Researcher: The target is a DUF547 domain-containing protein from an uncultured Maribacter species.

Target sequence: MRLSILLISVVVWSWSNLMTAQTTTENLHSGWNTLLKTYVDADGNVDYKNLKSCTPKIAAYLAKLENNAPNSTWSKNEKLAFYINLYNAATVNLILDNYPIKSIKKISRPWDKKWIAVGDKTLSLGDIEHKVLRKMQEPRIHFVINCASYSCPKLKNEAFVSSQIENQLEEATRSFINDPKRNKIDSKEAKLSKIFNWFKKDFTTKGSILDFITPYTSVKLTKQTDIDYVDYNWSLNEKK

Starting minibinder: MTEEEKDASKRLADYVILPGSDDDSAEAQALMSILGMSNSDFDEMTDKLFEMYFEFRAQGGTLDEFLDYLDGLIASQ

In silico complex, binder last:
């Protein structure tokens, strides 16, 4: 009776603590998830016009993230979800602050201005991308962070969460590589998004760019496959 | 390039990267006049400068390093 009660208490305690930790970090992003499902379509186009009225909800989400900054007890997946969602929500907030606008290129220093509060730090979008995300040895982040442009990876219409992030990263990577609007790949020539060239260092830690892409395509890529890069369309990723 | 054209080229880089003018259309028109640019030439040049800056940052460069790079290009004209 004593041993059985102790075993049950330990199992219940462990299960409750595990479920509570997962639920707590996923709950940080629930407000953002609701906005994404409402205002972002399956192709990643954003209804900025109607989302403008929800600017206070985005500000509340950013304030929630400020007050729940990652620490050394967070997993890699929890940190990835936090900073990917922060980057995307901050980018949407930046566009709304300047809306209507034809492109992020019309905003002053969109990646250099430090305005994003995280705990006791103030970061730029560039700090989040280059000093945090790119240092996490996860090249698939380049297919989930959105710069509000047509040629960017789709803004996913759901928030990233630690329990799903492996599947979310893999789906986003496969979707981007196989998107004919961004890449045209055959065995003789890979006409790739400039993202692969801009961030080449991140894609070549374990082989070539073509080695990185090969698991995601049915096309046989070889050393004879030529790489070319297509023009990048910076026009706003706006739902018409 | 004349010294006025070199100065206007530096102002163009600031216009694209560090916009802080009170009237963007007035600065754009002044730069186009000094540099002898049409509206389409100006749009093409500003787009190229922005993309150069974005690529420079993506490869680990700083804003100050990019401005120094541009100053060197302009001085060599």
């Amino acid at each position: 009776m004593r041993l059985s009660i102790l075993l049950i208490s330990v199992v219940v305690w462990s299960w409750s603590n595990l479920m509570t930790a997962q639920t707590t970090t996923e709950n940080l992003h629930s407000g953002w998830n609701t906005l994404l499902k409402t205002y972002v379509d399956a192709d990643g186009n954003v209804d900025y016009k109607n989302l403008k009225s929800c600017t206070p909800k985005i500000a509340a989400y950013l304030a929630k993230l400020e007050n729940n900054a990652p620490n050394s007890t967070w997993s890699k997946n929890e940190k990835l979800a936090f900073y990917i969602n922060l980057y995307n929500a901050a980018t949407v907030n930046l566009i709304l602050d300047n809306y209507p606008i034809k492109s992020i290129k019309k905003i002053s220093r969109p990646w250099d201005k430090k305005w994003i509060a995280v705990g006791d730090k103030t970061l730029s979008l560039g700090d989040i991308e280059h000093k945090v995300l790119r240092k996490m040895q996860e090249p698939r982040i380049h297919f989930v962070i959105n710069c509000a442009s047509y040629s960017c990876p789709k803004l996913k219409n759901e928030a990233f969460v630690s329990s799903q992030i492996e599947n979310q990263l893999e789906e986003a990577t496969r979707s981007f590589i196989n998107d004919p609007k961004r890449n045209k790949i055959d065995s003789k020539e890979a006409k790739l998004s400039k993202i692969f060239n801009w961030f080449k260092k991140d894609f070549t830690t374990k082989g070539s760019i073509l080695d990185f892409i090969t698991p995601y395509t049915s096309v046989k890529l070889t050393k004879q496959t030529d790489i070319d890069y297509v023009d990048y369309n910076w026009s706003l990723n706006e739902k018409k | 390039m004349t010294e006025e054209e070199k100065d206007a080229s530096k102002r163009l880089a600031d216009y694209v990267i560090l916009p802080g003018s009170d009237d963007d259309s007035a600065e754009a028109q002044a730069l186009m006049s000094i540099l002898g640019m049409s509206n389409s030439d100006f749009d093409e040049m500003t787009d190229k400068l922005f993309e150069m800056y974005f690529e420079f940052r993506a490869q680990g460069g700083t804003l100050d390093e990019f401005l120094d790079y541009l100053d060197g290009l302009i001085a060599s004209q």

How does the binder sit?

Modeller: Mostly on its third helix. Its F50, E51, F54, E55 and A58 cover the target's aromatic patch of W111, W198, F199 and W234. Alongside, D47 pairs with target K105, while Y53 and R57 engage D112. On helix 1, L18 and P19 meet the target loop at S108 and R109. Residues numbered above 100 are always the target's, and the rest are the binder's. All structures and binding effects here are computed, not measured.

Researcher: Taking the starting design as our template, can I order F50Q/E55A without losing binding?

Modeller: No, predicted binding drops sharply. In the template, F50 lies against K105, W111 and W234, and E55 hydrogen-bonds to W198. The variant has no reliable pose, and either mutation could be responsible.

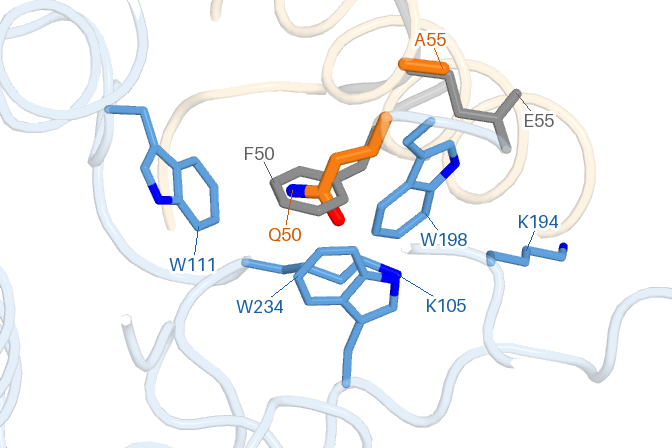
F50Q/E55A near target K105, W111, K194, W198 and W234, with old side chains gray, new ones orange and target residues blue. Dashes in these pictures mark polar contacts in a single prediction; the text counts only contacts that most of the models share.

Researcher: Is F50L an improvement?

Modeller: No, a predicted step backward, with no trustworthy placement. Leucine is still hydrophobic, so the two tryptophans may need phenylalanine's broad, flat ring.

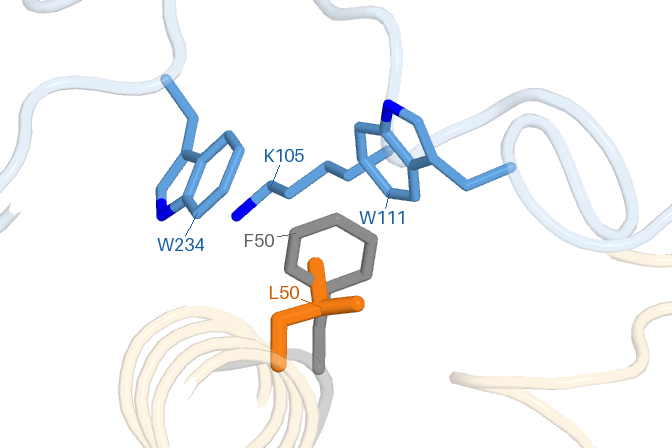
F50L with target K105, W111 and W234.

Researcher: How does binding shift with F50K?

Modeller: Far downward in the prediction, and the pose is again uncertain. Besides removing the ring, lysine would presumably put a positive charge beside K105.

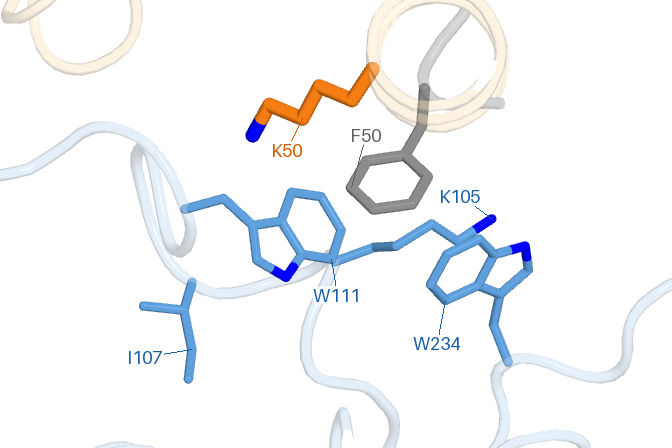
F50K with target K105, I107, W111 and W234.

Researcher: Is F54D safe to order?

Modeller: No, binding is expected to fall. F54 nestles among W111, W198 and W234, where a short, charged aspartate would probably be costly to bury. No dependable pose emerges to check that.

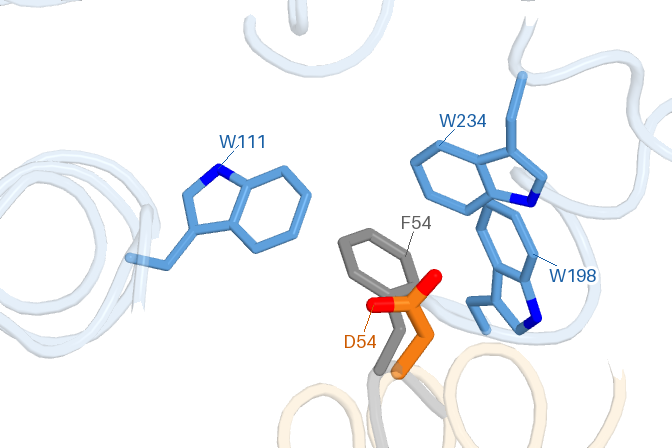
F54D overlaid on the template's pose, with target W111, W198 and W234.

Researcher: Does R57S/Q59N beat the template?

Modeller: Yes, a large predicted improvement, making it the new template. Position 57 trades its salt bridge with D112 for a hydrogen bond to H130. Position 59 goes from grazing W198 to grazing K201. Elsewhere on helix 3, T46 reaches K105, and E51 gains packing and a backbone hydrogen bond with W198. Shorter side chains may let the helix seat better, though neither mutation can be credited alone.

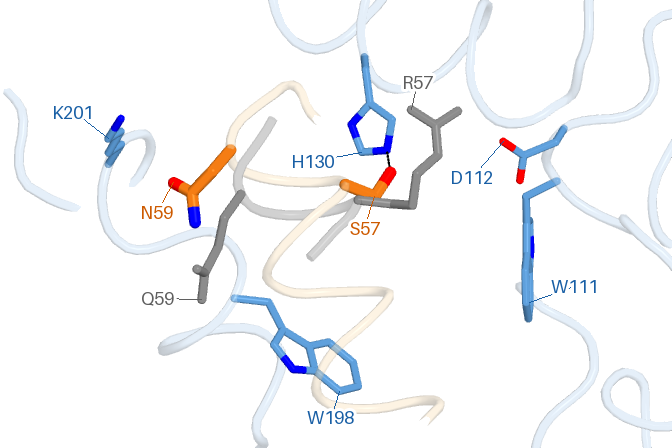
R57S/Q59N with target W111, D112, H130, W198 and K201.

Researcher: Which way does P19T move binding?

Modeller: Upward, by the prediction, so it carries forward. Proline rests on K106, I107 and S108, whereas threonine only brushes S108. But its neighbours gain hydrogen bonds: L18's backbone to S108, and S21 to K105 and K106. Removing the rigid proline may let this stretch align with the target loop, outweighing the lost Y53 contact with W111 and D64 salt bridge to R109.

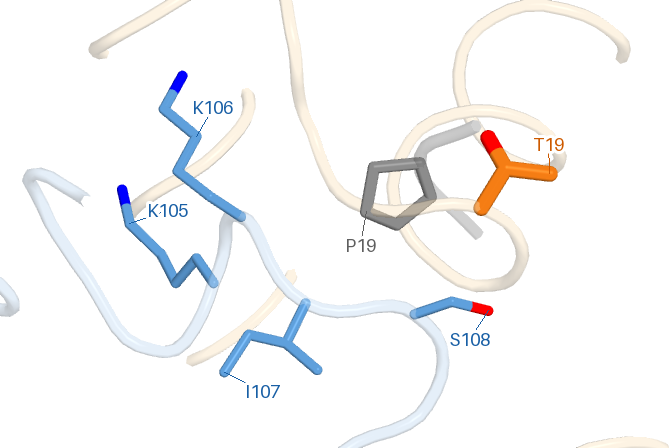
P19T with target K105, K106, I107 and S108.

Researcher: Can I order G20E/L63Y and keep binding?

Modeller: No, the predicted loss is large. In the binder's loop, E20 leans on K106, which glycine hardly reaches. On helix 4, Y63 meets R109 and D112 as leucine does. However, the hydrogen bonds from Y53 to D112 and S57 to H130 disappear. Lost loop flexibility or tyrosine's bulk could be the cause.

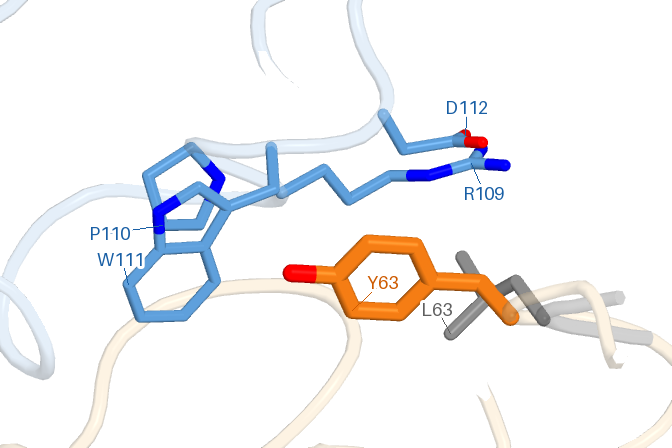
L63Y with target R109, P110, W111 and D112.

Researcher: Would Y53D be an advance?

Modeller: No, a predicted setback. Tyrosine touches and hydrogen-bonds to D112, while aspartate forms a salt bridge with R109 instead. L18 also leaves R109, T46 leaves K105 and D47 leaves W234. The new charge pair apparently cannot repay those losses.

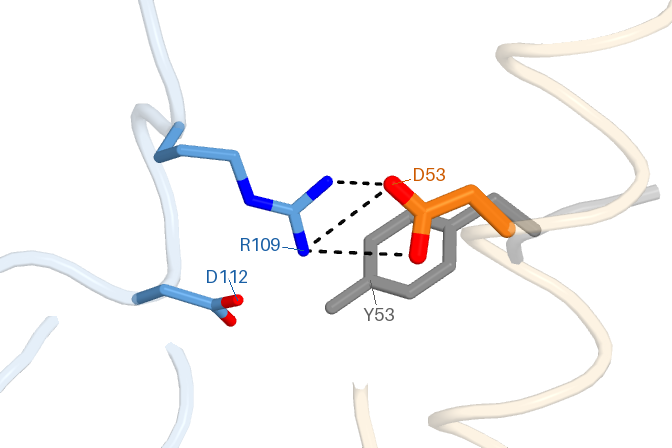
Y53D with target R109 and D112.

Researcher: Does binding shift with F54M/L63E?

Modeller: Not appreciably in the prediction, so the template stays. Methionine reaches the same three tryptophans as phenylalanine. E63 adds a salt bridge to R109 but sits near the negative D112, and those effects may cancel.

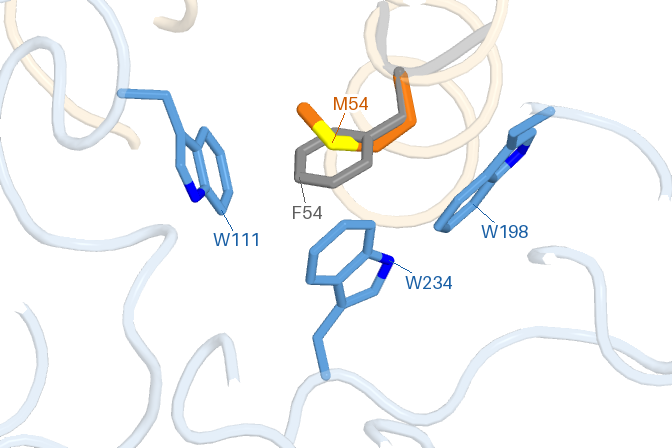
F54M with target W111, W198 and W234.

Researcher: Could I order E51N/F54M without a loss?

Modeller: Yes, binding is predicted to improve, and both mutations join the template. E51 has a salt bridge to K194 and a hydrogen bond to Y232's backbone, but lies near the negative D231. Asparagine gives up those bonds, escapes the repulsion, keeps the backbone bond to W198 and hydrogen-bonds to W234. M54 preserves the tryptophan contacts. A neutral amide plausibly suits this spot, but neither mutation appears alone.

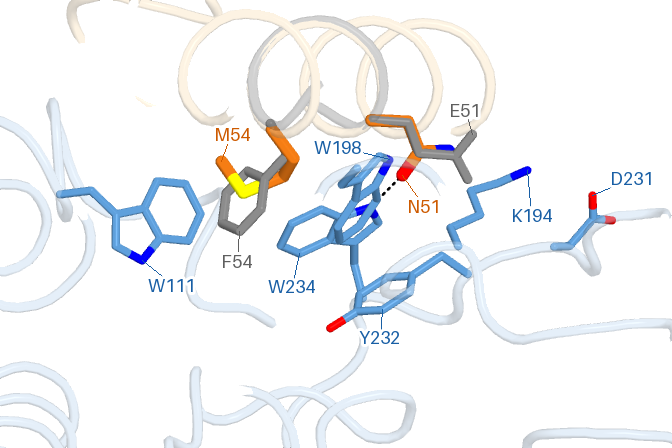
E51N/F54M with target W111, K194, W198, D231, Y232 and W234.

Researcher: Is F50E better than this template?

Modeller: No, it is predicted to be worse. Glutamate still touches K105 and W234 but loses W111, and forms no salt bridge with the lysine. As with the other replacements here, the missing ring is the likely problem.

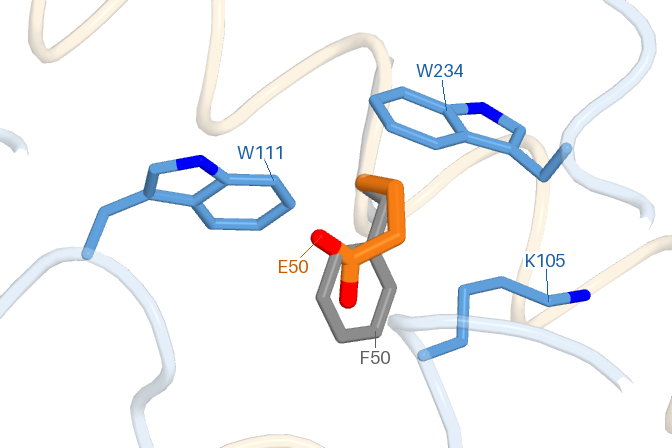
F50E with target K105, W111 and W234.

Researcher: What does S57N/L63Y do to binding?

Modeller: It lowers predicted binding. S57 only skims H130 and R134 in this template, and asparagine gains a hydrogen bond to H130. Y63 keeps leucine's partners, but Y53 moves from D112 to W111, and N59 loses a hydrogen bond to K201. Both L63Y variants thus break the Y53 bond, suggesting crowding near D112.

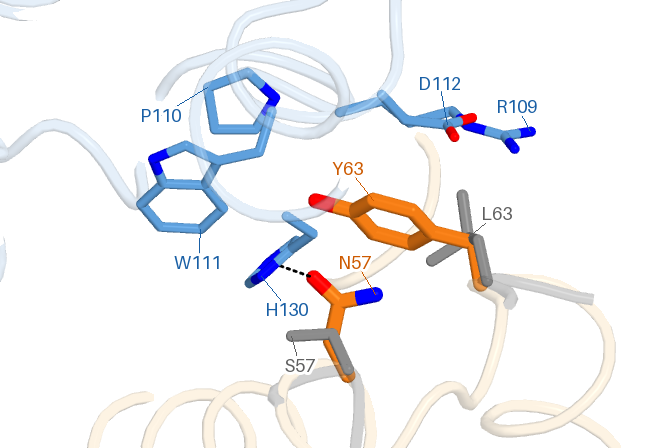
S57N/L63Y with target R109, P110, W111, D112 and H130.

Researcher: Would binding survive an order of I17K/Y53F?

Modeller: It is predicted to drop steeply. On helix 1, I17's faint contact with R109 vanishes with lysine. F53, lacking the hydroxyl, leaves D112 for W111, and D64 regains its salt bridge to R109. This fits a need for tyrosine's hydrogen bond, although a positive charge near R109 could also hurt.

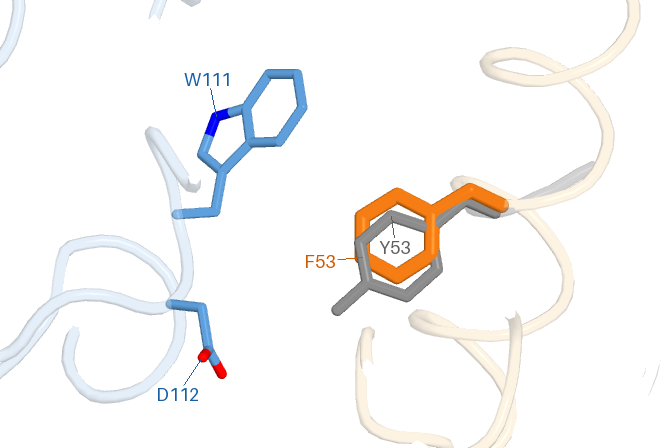
Y53F with target W111 and D112.

Researcher: Does M54V/L63Y improve on the template?

Modeller: No, the prediction is a step down. Valine keeps W198 and W234 and adds F199, but misses W111. Y63 retains leucine's contacts, and once more Y53 leaves D112. Valine's short reach, its poor fit in helices or the tyrosine could each contribute.

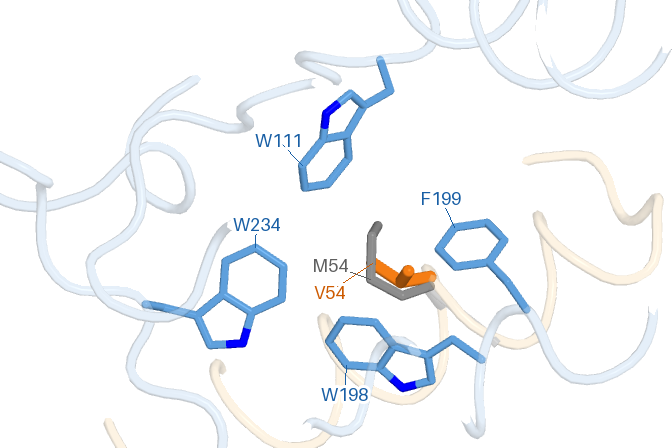
M54V with target W111, W198, F199 and W234.

Researcher: How does binding respond to G20V/N51F?

Modeller: With a large predicted fall. V20 adds contact with K106, and F51 still lies against K194 and W198. But asparagine's hydrogen bond to W234 goes, as do the backbone bond to W198 and T46's bond to K105, though S57 regains H130. Position 51 may need polarity, or the loop may need glycine.

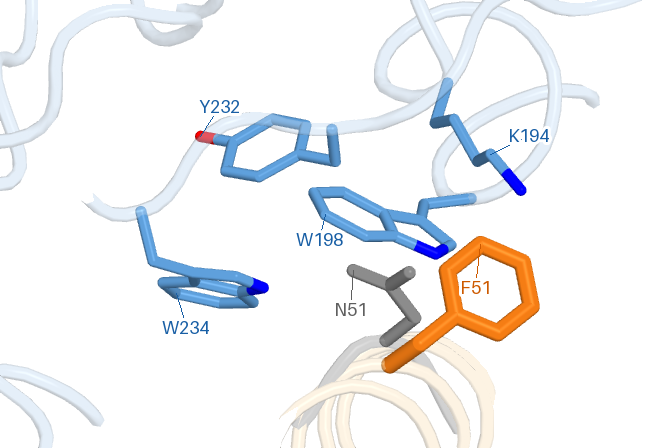
N51F with target K194, W198, Y232 and W234.

Researcher: Can I order E55L without giving up binding?

Modeller: Yes, predicted binding holds steady, and the template keeps E55. Both side chains rest on W198, so the charge seems dispensable.

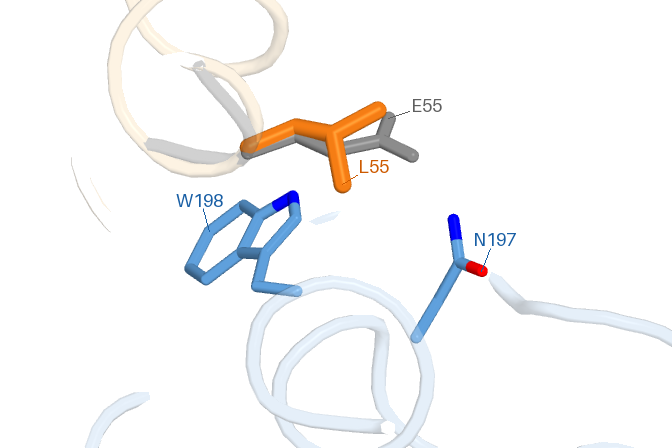
E55L with target N197 and W198.

Researcher: Is A58F a gain?

Modeller: No, a major predicted loss. Alanine fits against F199 while its backbone hydrogen-bonds to R134. Phenylalanine touches H130, W198 and F199 but loses that bond. N51's backbone bond to W198, N59's bond to K201 and Y53's packing on D112 also go. The ring probably wedges the helix away.

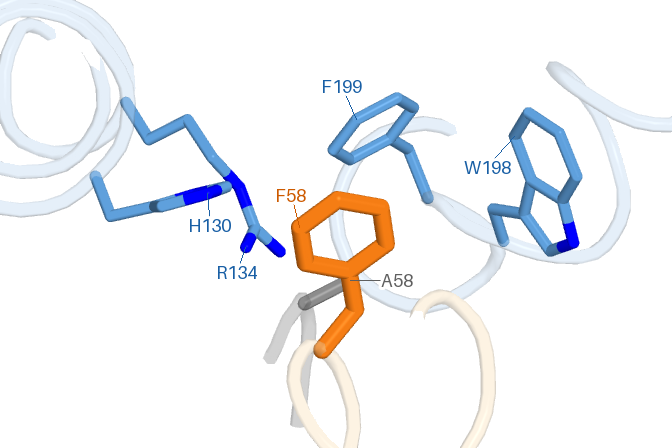
A58F with target H130, R134, W198 and F199.

Researcher: Does L63I shift binding?

Modeller: Predicted binding is about the same, so leucine stays. Isoleucine is similar in size and keeps the contacts with R109 and D112.

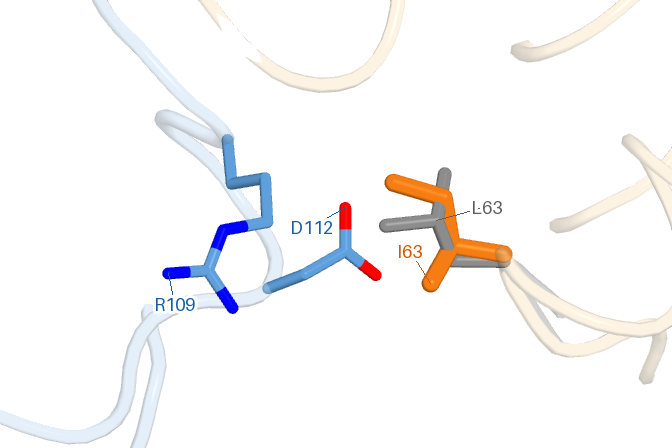
L63I with target R109 and D112.

Researcher: Which design is best overall?

Modeller: The one carrying P19T/E51N/F54M/R57S/Q59N. Its predicted binding is far better than the start's, with a confidently modelled interface.

Final sequence: MTEEEKDASKRLADYVILTGSDDDSAEAQALMSILGMSNSDFDEMTDKLFNMYMEFSANGGTLDEFLDYLDGLIASQ

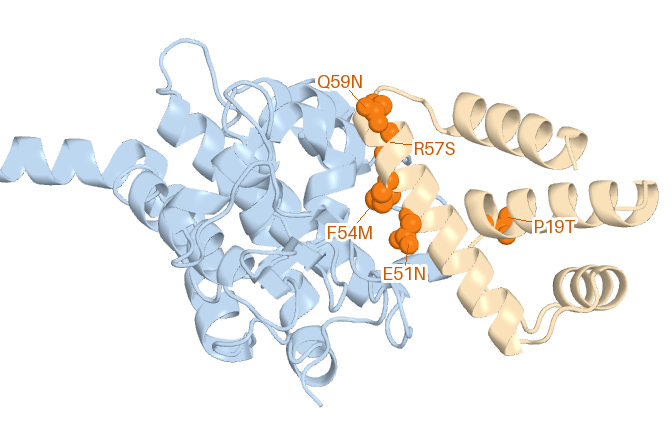
The final complex, with the target pale blue, the binder pale orange and side chains that differ from the start as orange spheres.

Researcher: What does this target want from a binder?

Modeller: The predictions favor a helix fitted closely to the target's tryptophans, with phenylalanine at 50, a long or aromatic hydrophobe such as methionine or phenylalanine at 54, and a small alanine at 58. Polar contacts surround that core: T46 and D47 to K105, N51 to W198 and W234, Y53 to D112, and N59 to K201. Serine at 57 and asparagine at 51 and 59 are favored, though only as parts of paired mutations. Threonine is preferred to proline at 19, with L18 and S21 bonding to the target loop. Position 55 accepts glutamate or leucine, and 63 leucine or isoleucine.

They disfavor charge at 50, aspartate at 53 or 54, and a bulky ring at 58. Less certainly, they argue against tyrosine at 63, phenylalanine at 51 or 53, and replacing G20.